The target is an Lrp/AsnC ligand binding domain-containing protein from an unclassified Halomonas, possibly just one domain of it: MITIFVEVRADKTHAADLEALKARFSGPEIQQCYYVTGEADFMLVLLVPSMRRFQAICDALFHENPNVKWFRTLVALDRVKTSQEALPA

The starting binder is a nanobody, numbered sequentially along its chain: QVQLQESGGGLVQAGGSLRLSCAASGIAISGNIVAWYRQTPGKQRERIAIILSDGSIDYVDSVKGRFTISRDDAKNTMYLQMNSLIPEDTAVYYCNLNQVRRGRHSLFWGRGTQVTVSS

The target site comprises helical residues R24, D59, A60 and F62 to E64, loop residues P66 and V68, and a strand from K69 to T73. Every structure and binding outcome here is computed rather than measured. The starting nanobody, which the model cannot place confidently on the target, is our first working design.

After G103D, in the nanobody's CDR3 loop, the binder is predicted to hold the target about as tightly as the working design does. Neither the glycine nor the acidic version settles into a reliable pose, so there are no contacts to compare, and G103 stays.

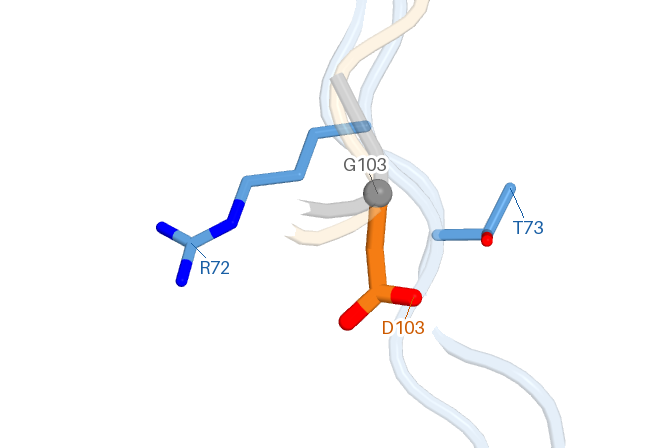
G103D near target R72 and T73, with the old side chain gray, the new one orange and target residues blue. The close-ups each come from a single predicted structure, whose polar contacts are dashed; a bond that most other predictions lack is treated as absent in the text.

In modelled binding, the neighboring CDR3 mutant R104Q is essentially unchanged. Exchanging a positive side chain for a neutral amide leaves the placement uncertain, and the replacement is dropped.

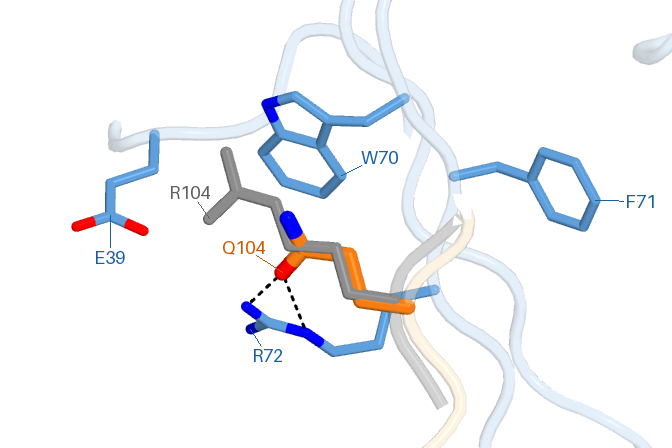
R104Q with target E39, W70, F71 and R72.

By the model's reckoning, G103K is a weaker binder than the working design. Lysine adds bulk and positive charge to an arginine-rich loop, but with no dependable pose before or after, contacts cannot explain the decline.

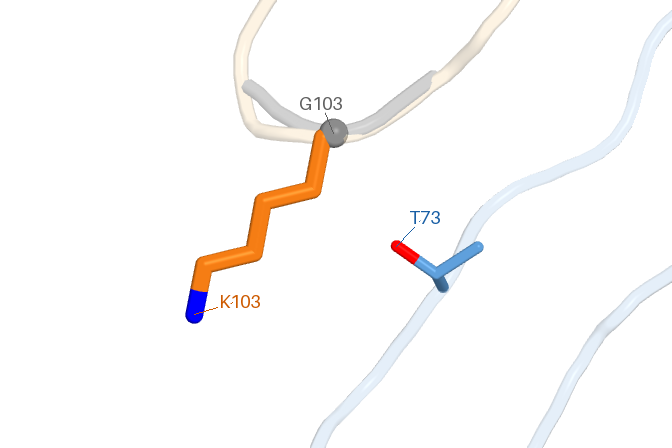
G103K beside target T73.

Relative to the working design, R104K is predicted to favor complex formation. A confident pose emerges, with K104 lying against target W70 and R72. Both side chains are positive, so shape probably matters: lysine's slender chain may fit where arginine's broad tip does not. This mutant becomes the working design.

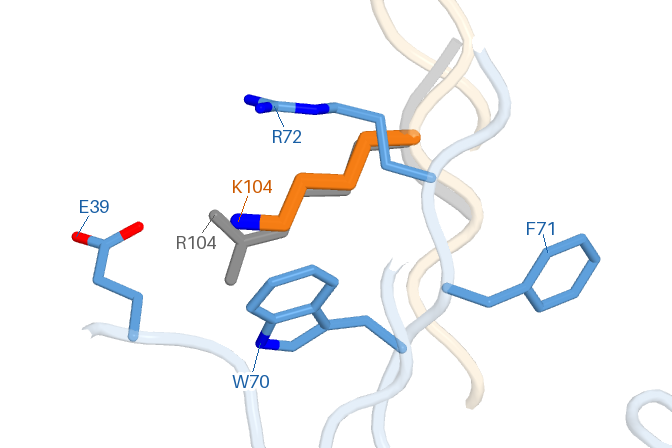
R104K with target E39, W70, F71 and R72.

Predicted affinity for the CDR3 mutant L107F stays about the same. L107 nestles against target H63, V68 and F71, and its backbone hydrogen-bonds to that of target K69. Phenylalanine preserves all this and also reaches target F62. An added contact need not bring a gain, and leucine is retained.

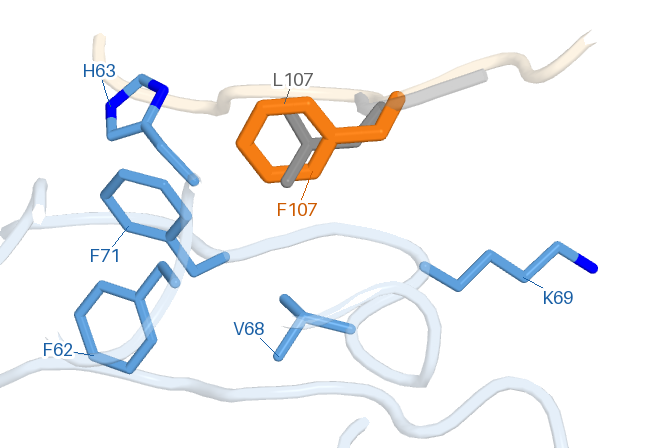
L107F among target F62, H63, V68, K69 and F71.

After K104Q and L107F together, the binder is expected to grip more loosely than the working design. The pose becomes uncertain, taking with it the clear contacts of both positions. Since L107F alone is tolerated, the likely cause is removing lysine from target W70 and R72.

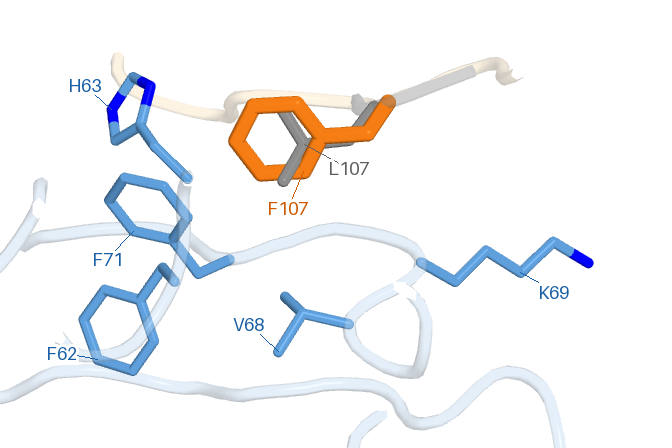
The L107F replacement of this pair, with target F62, H63, V68, K69 and F71.

In predicted binding, L107M is severely impaired. Leucine's fit against target H63, V68 and F71 gives way to no reliable placement at all. Methionine is also hydrophobic, but its flexible, unbranched chain may fill this patch less firmly than leucine or phenylalanine. L107 stays.

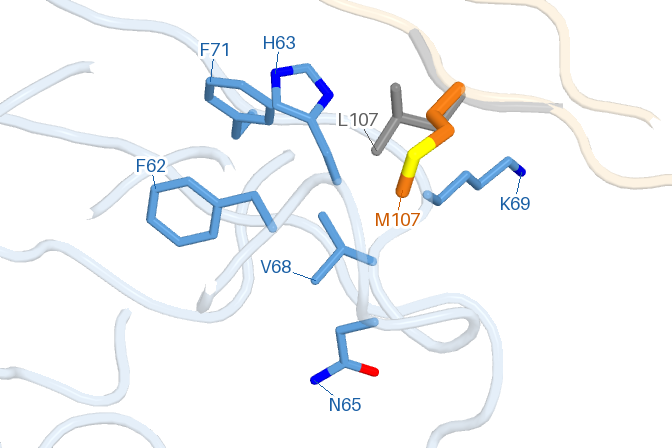
L107M laid onto the earlier design's pose, near target H63, V68, K69 and F71.

The model rates N98F, also in CDR3, a far weaker binder than the working design. N98 only grazes target H63, yet with phenylalanine the complex loses its defined arrangement. A large ring may crowd the interface or disturb the loop.

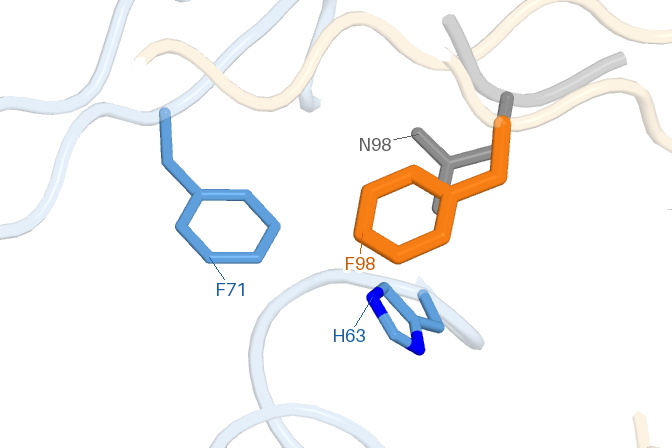
N98F near target H63 and F71.

Compared with the working design, S106I with L107W strongly disfavors complex formation in the prediction. Binder S106 brushes target K69 and W70, next to the well-seated L107; with both enlarged, no convincing pose remains. Crowding is plausible, though neither replacement can be blamed individually.

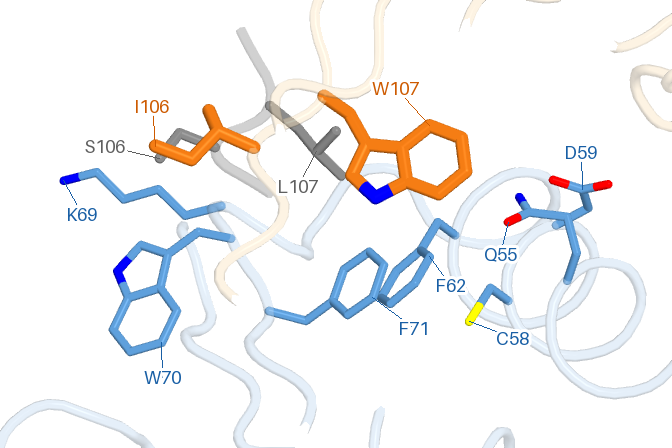
S106I and L107W with target residues including F62, K69, W70 and F71.

Predicted affinity goes down for S56G with K104R. S56, in CDR2, has no lasting target contact, whereas K104 rests on target W70 and R72. The mutant cannot be placed reliably, echoing the earlier designs with R104, although S56G may contribute. Both are discarded.

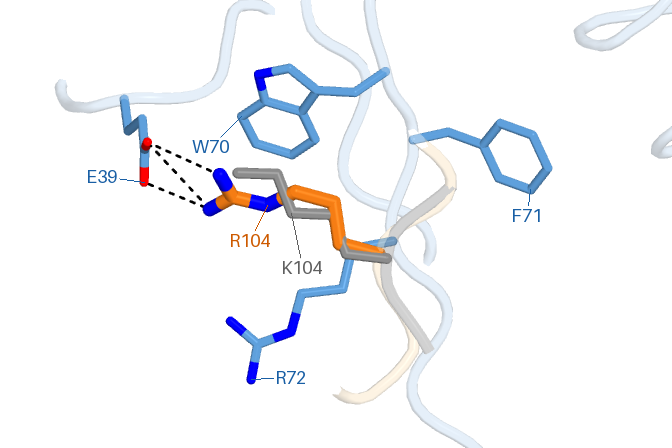
The K104R replacement with target E39, W70, F71 and R72.

With K104V, the binder's modelled hold is looser than the working design's, and its position becomes uncertain. Short, branched and uncharged, valine probably cannot reproduce lysine's reach along target W70 and R72.

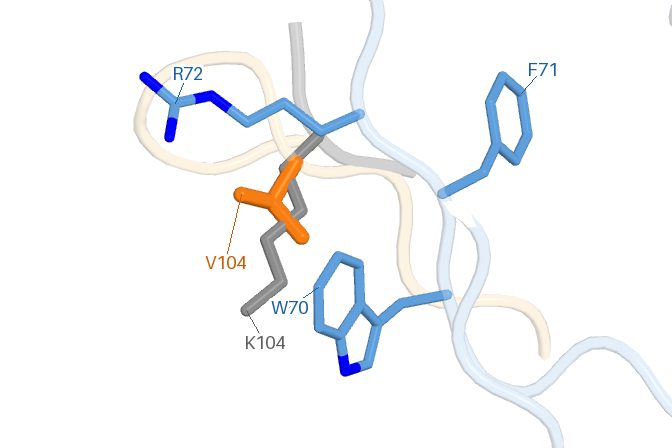
K104V beside target W70, F71 and R72.

Computed binding of S106G is badly impaired. Serine's light touch on target K69 and W70 hardly explains why the whole pose becomes doubtful. Glycine may make the backbone too flexible beside binder L107 and its hydrogen bond to the target. S106 stays.

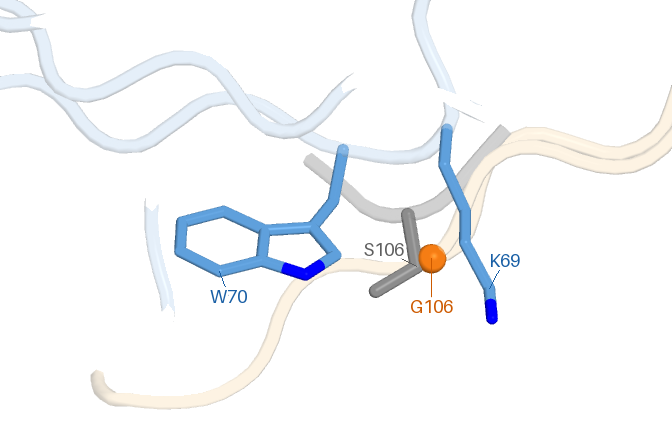
S106G laid onto the earlier design's pose, near target K69 and W70.

By the model's estimate, N98L with L107T is a much weaker binder than the working design, and it has no trustworthy pose. The pair puts a hydrophobic group where N98 skims target H63, and a small polar one where L107 covers target V68 and F71. Either could be responsible.

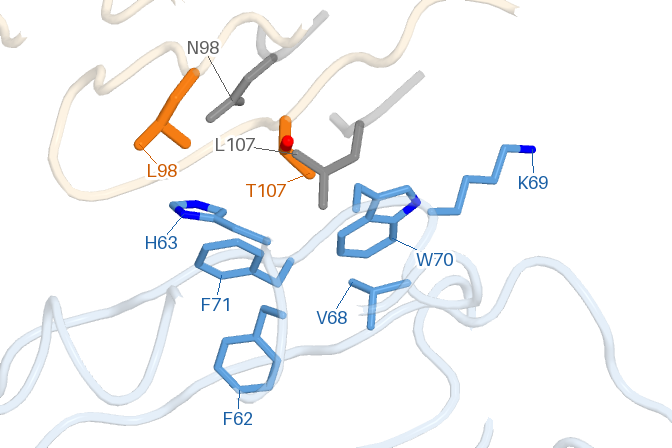
N98L and L107T with target residues including H63, V68, K69 and F71.

Relative to the working design, the CDR3 pair N98D and R102D is predicted to favor association. Before and after, position 98 just brushes target H63 and position 102 just brushes target R72, so these contacts do not explain the gain. A less positive loop may sit more comfortably near R72, but neither replacement is tested alone. Both enter the working design.

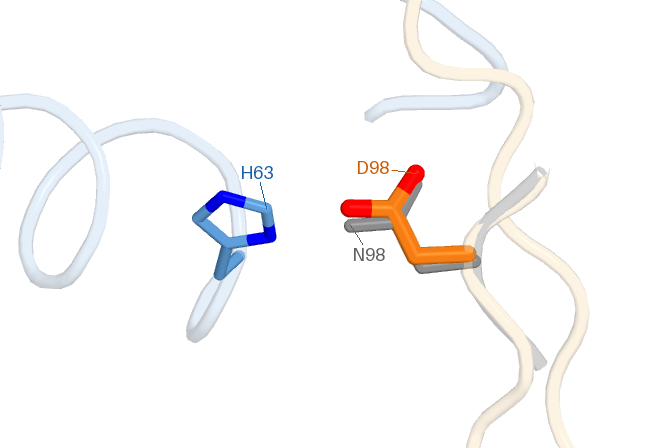
The N98D replacement near target H63.

Predicted affinity for K104I falls sharply. In the current working design, K104 lies on target W70 and R72 and forms a salt bridge with target E39, despite the like charge of R72 nearby. Isoleucine removes that repulsion, but also the bridge and lysine's reach, and no clear pose survives. Lysine is kept.

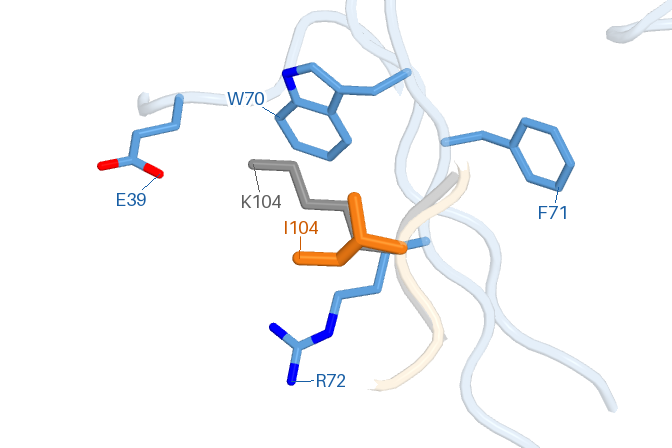
K104I with target E39, W70, F71 and R72.

After G103N, the binder is expected to hold on more tightly than the working design. Asparagine keeps glycine's backbone hydrogen bond to target T73, while framework Q44 loses its bond to the backbone of target A60. The contacts therefore offer no explanation, though asparagine might steady the loop. The earlier aspartate and lysine were tried in a binder lacking a settled pose, so they are not directly comparable. N103 is carried forward.

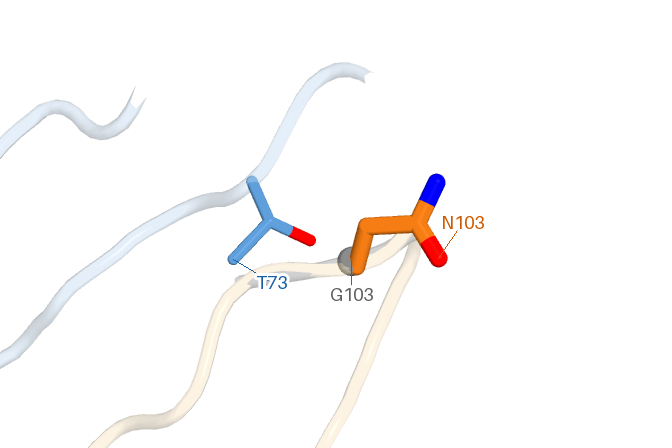
G103N beside target T73.

In the model, binding of the CDR1 mutant I33N is improved. Neither residue touches the target consistently, but binder Q44 regains its hydrogen bond to A60 and now rests against target E64. The effect is presumably indirect, perhaps a shift in how the nanobody sits. N33 joins the working design.

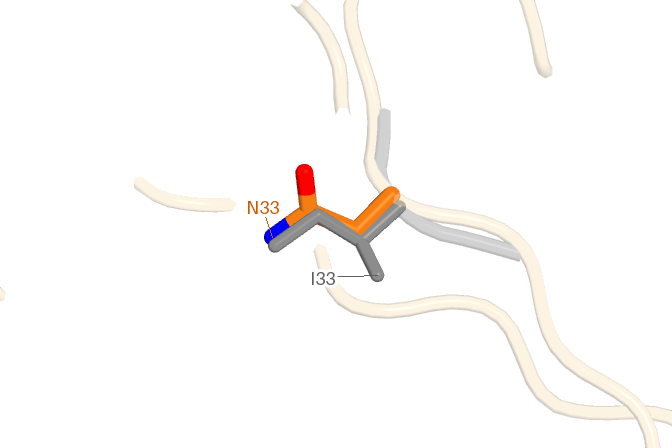
I33N, with no target residue close enough to be drawn.

By the model's reckoning, S106T with L107P is a far weaker binder than the working design. Threonine, like serine, grazes target K69 and W70. Proline, which has no backbone NH to donate, loses leucine's hydrogen bond to K69 and its close fit with target H63, V68 and F71. Binder R47 gains a backbone hydrogen bond to target E64, and K104 a salt bridge with target E39, but these do not compensate. Proline is the likelier culprit, though it is not isolated, and both are dropped.

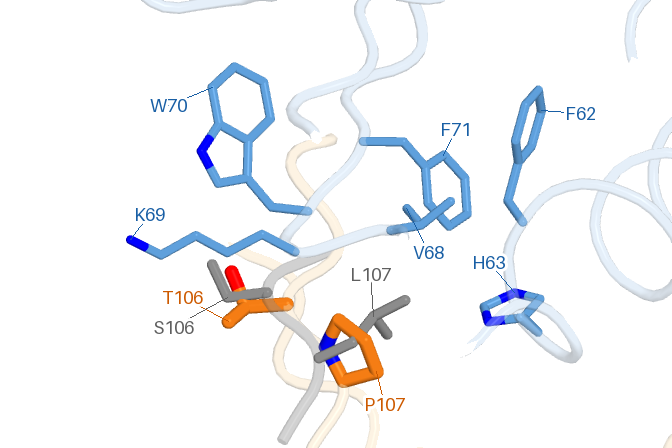
S106T and L107P with target residues including H63, V68, K69, W70 and F71.

The best design combines I33N, N98D, R102D, G103N and R104K, and is predicted to bind far better than the start, with a confident interface: QVQLQESGGGLVQAGGSLRLSCAASGIAISGNNVAWYRQTPGKQRERIAIILSDGSIDYVDSVKGRFTISRDDAKNTMYLQMNSLIPEDTAVYYCNLDQVRDNKHSLFWGRGTQVTVSS

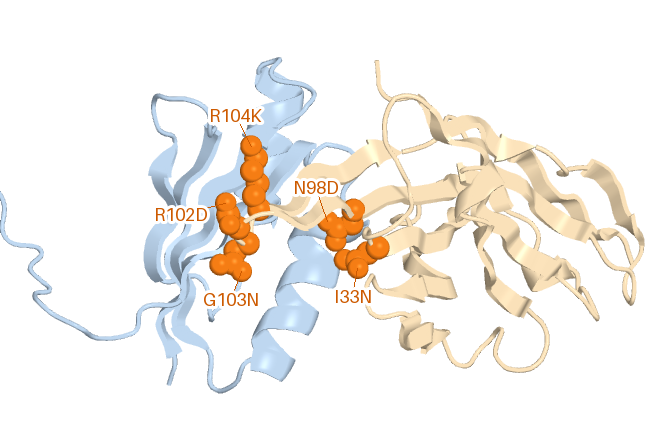
The whole final complex, with the target pale blue, the binder pale orange and side chains that differ from the start as orange spheres.

For this target, the predictions favor a CDR3 that runs along the exposed strand, with binder N103, H105 and L107 hydrogen-bonding backbone to backbone with target T73, F71 and K69, respectively. Position 104 does best with lysine against target W70 and R72. H105 lies on target H63 and F71, and position 107 needs leucine or phenylalanine over target H63, V68 and F71.

The framework supplies the rest of the modelled interface, though it is never varied here. Aromatic Y37 covers target H63 and E64, R45 and W109 meet target P66, polar Q44 bonds to target R24 and A60, and positive R47 pairs with target D59.

The predictions also favor asparagine at binder positions 33 and 103, serine at 106, and aspartates at 98 and 102 as a pair. They argue against arginine, glutamine, valine or isoleucine at 104, methionine at 107, glycine at 106 and phenylalanine at 98. Tryptophan, threonine and proline at 107 are suspect too, but each fares poorly only in a test shared with another replacement.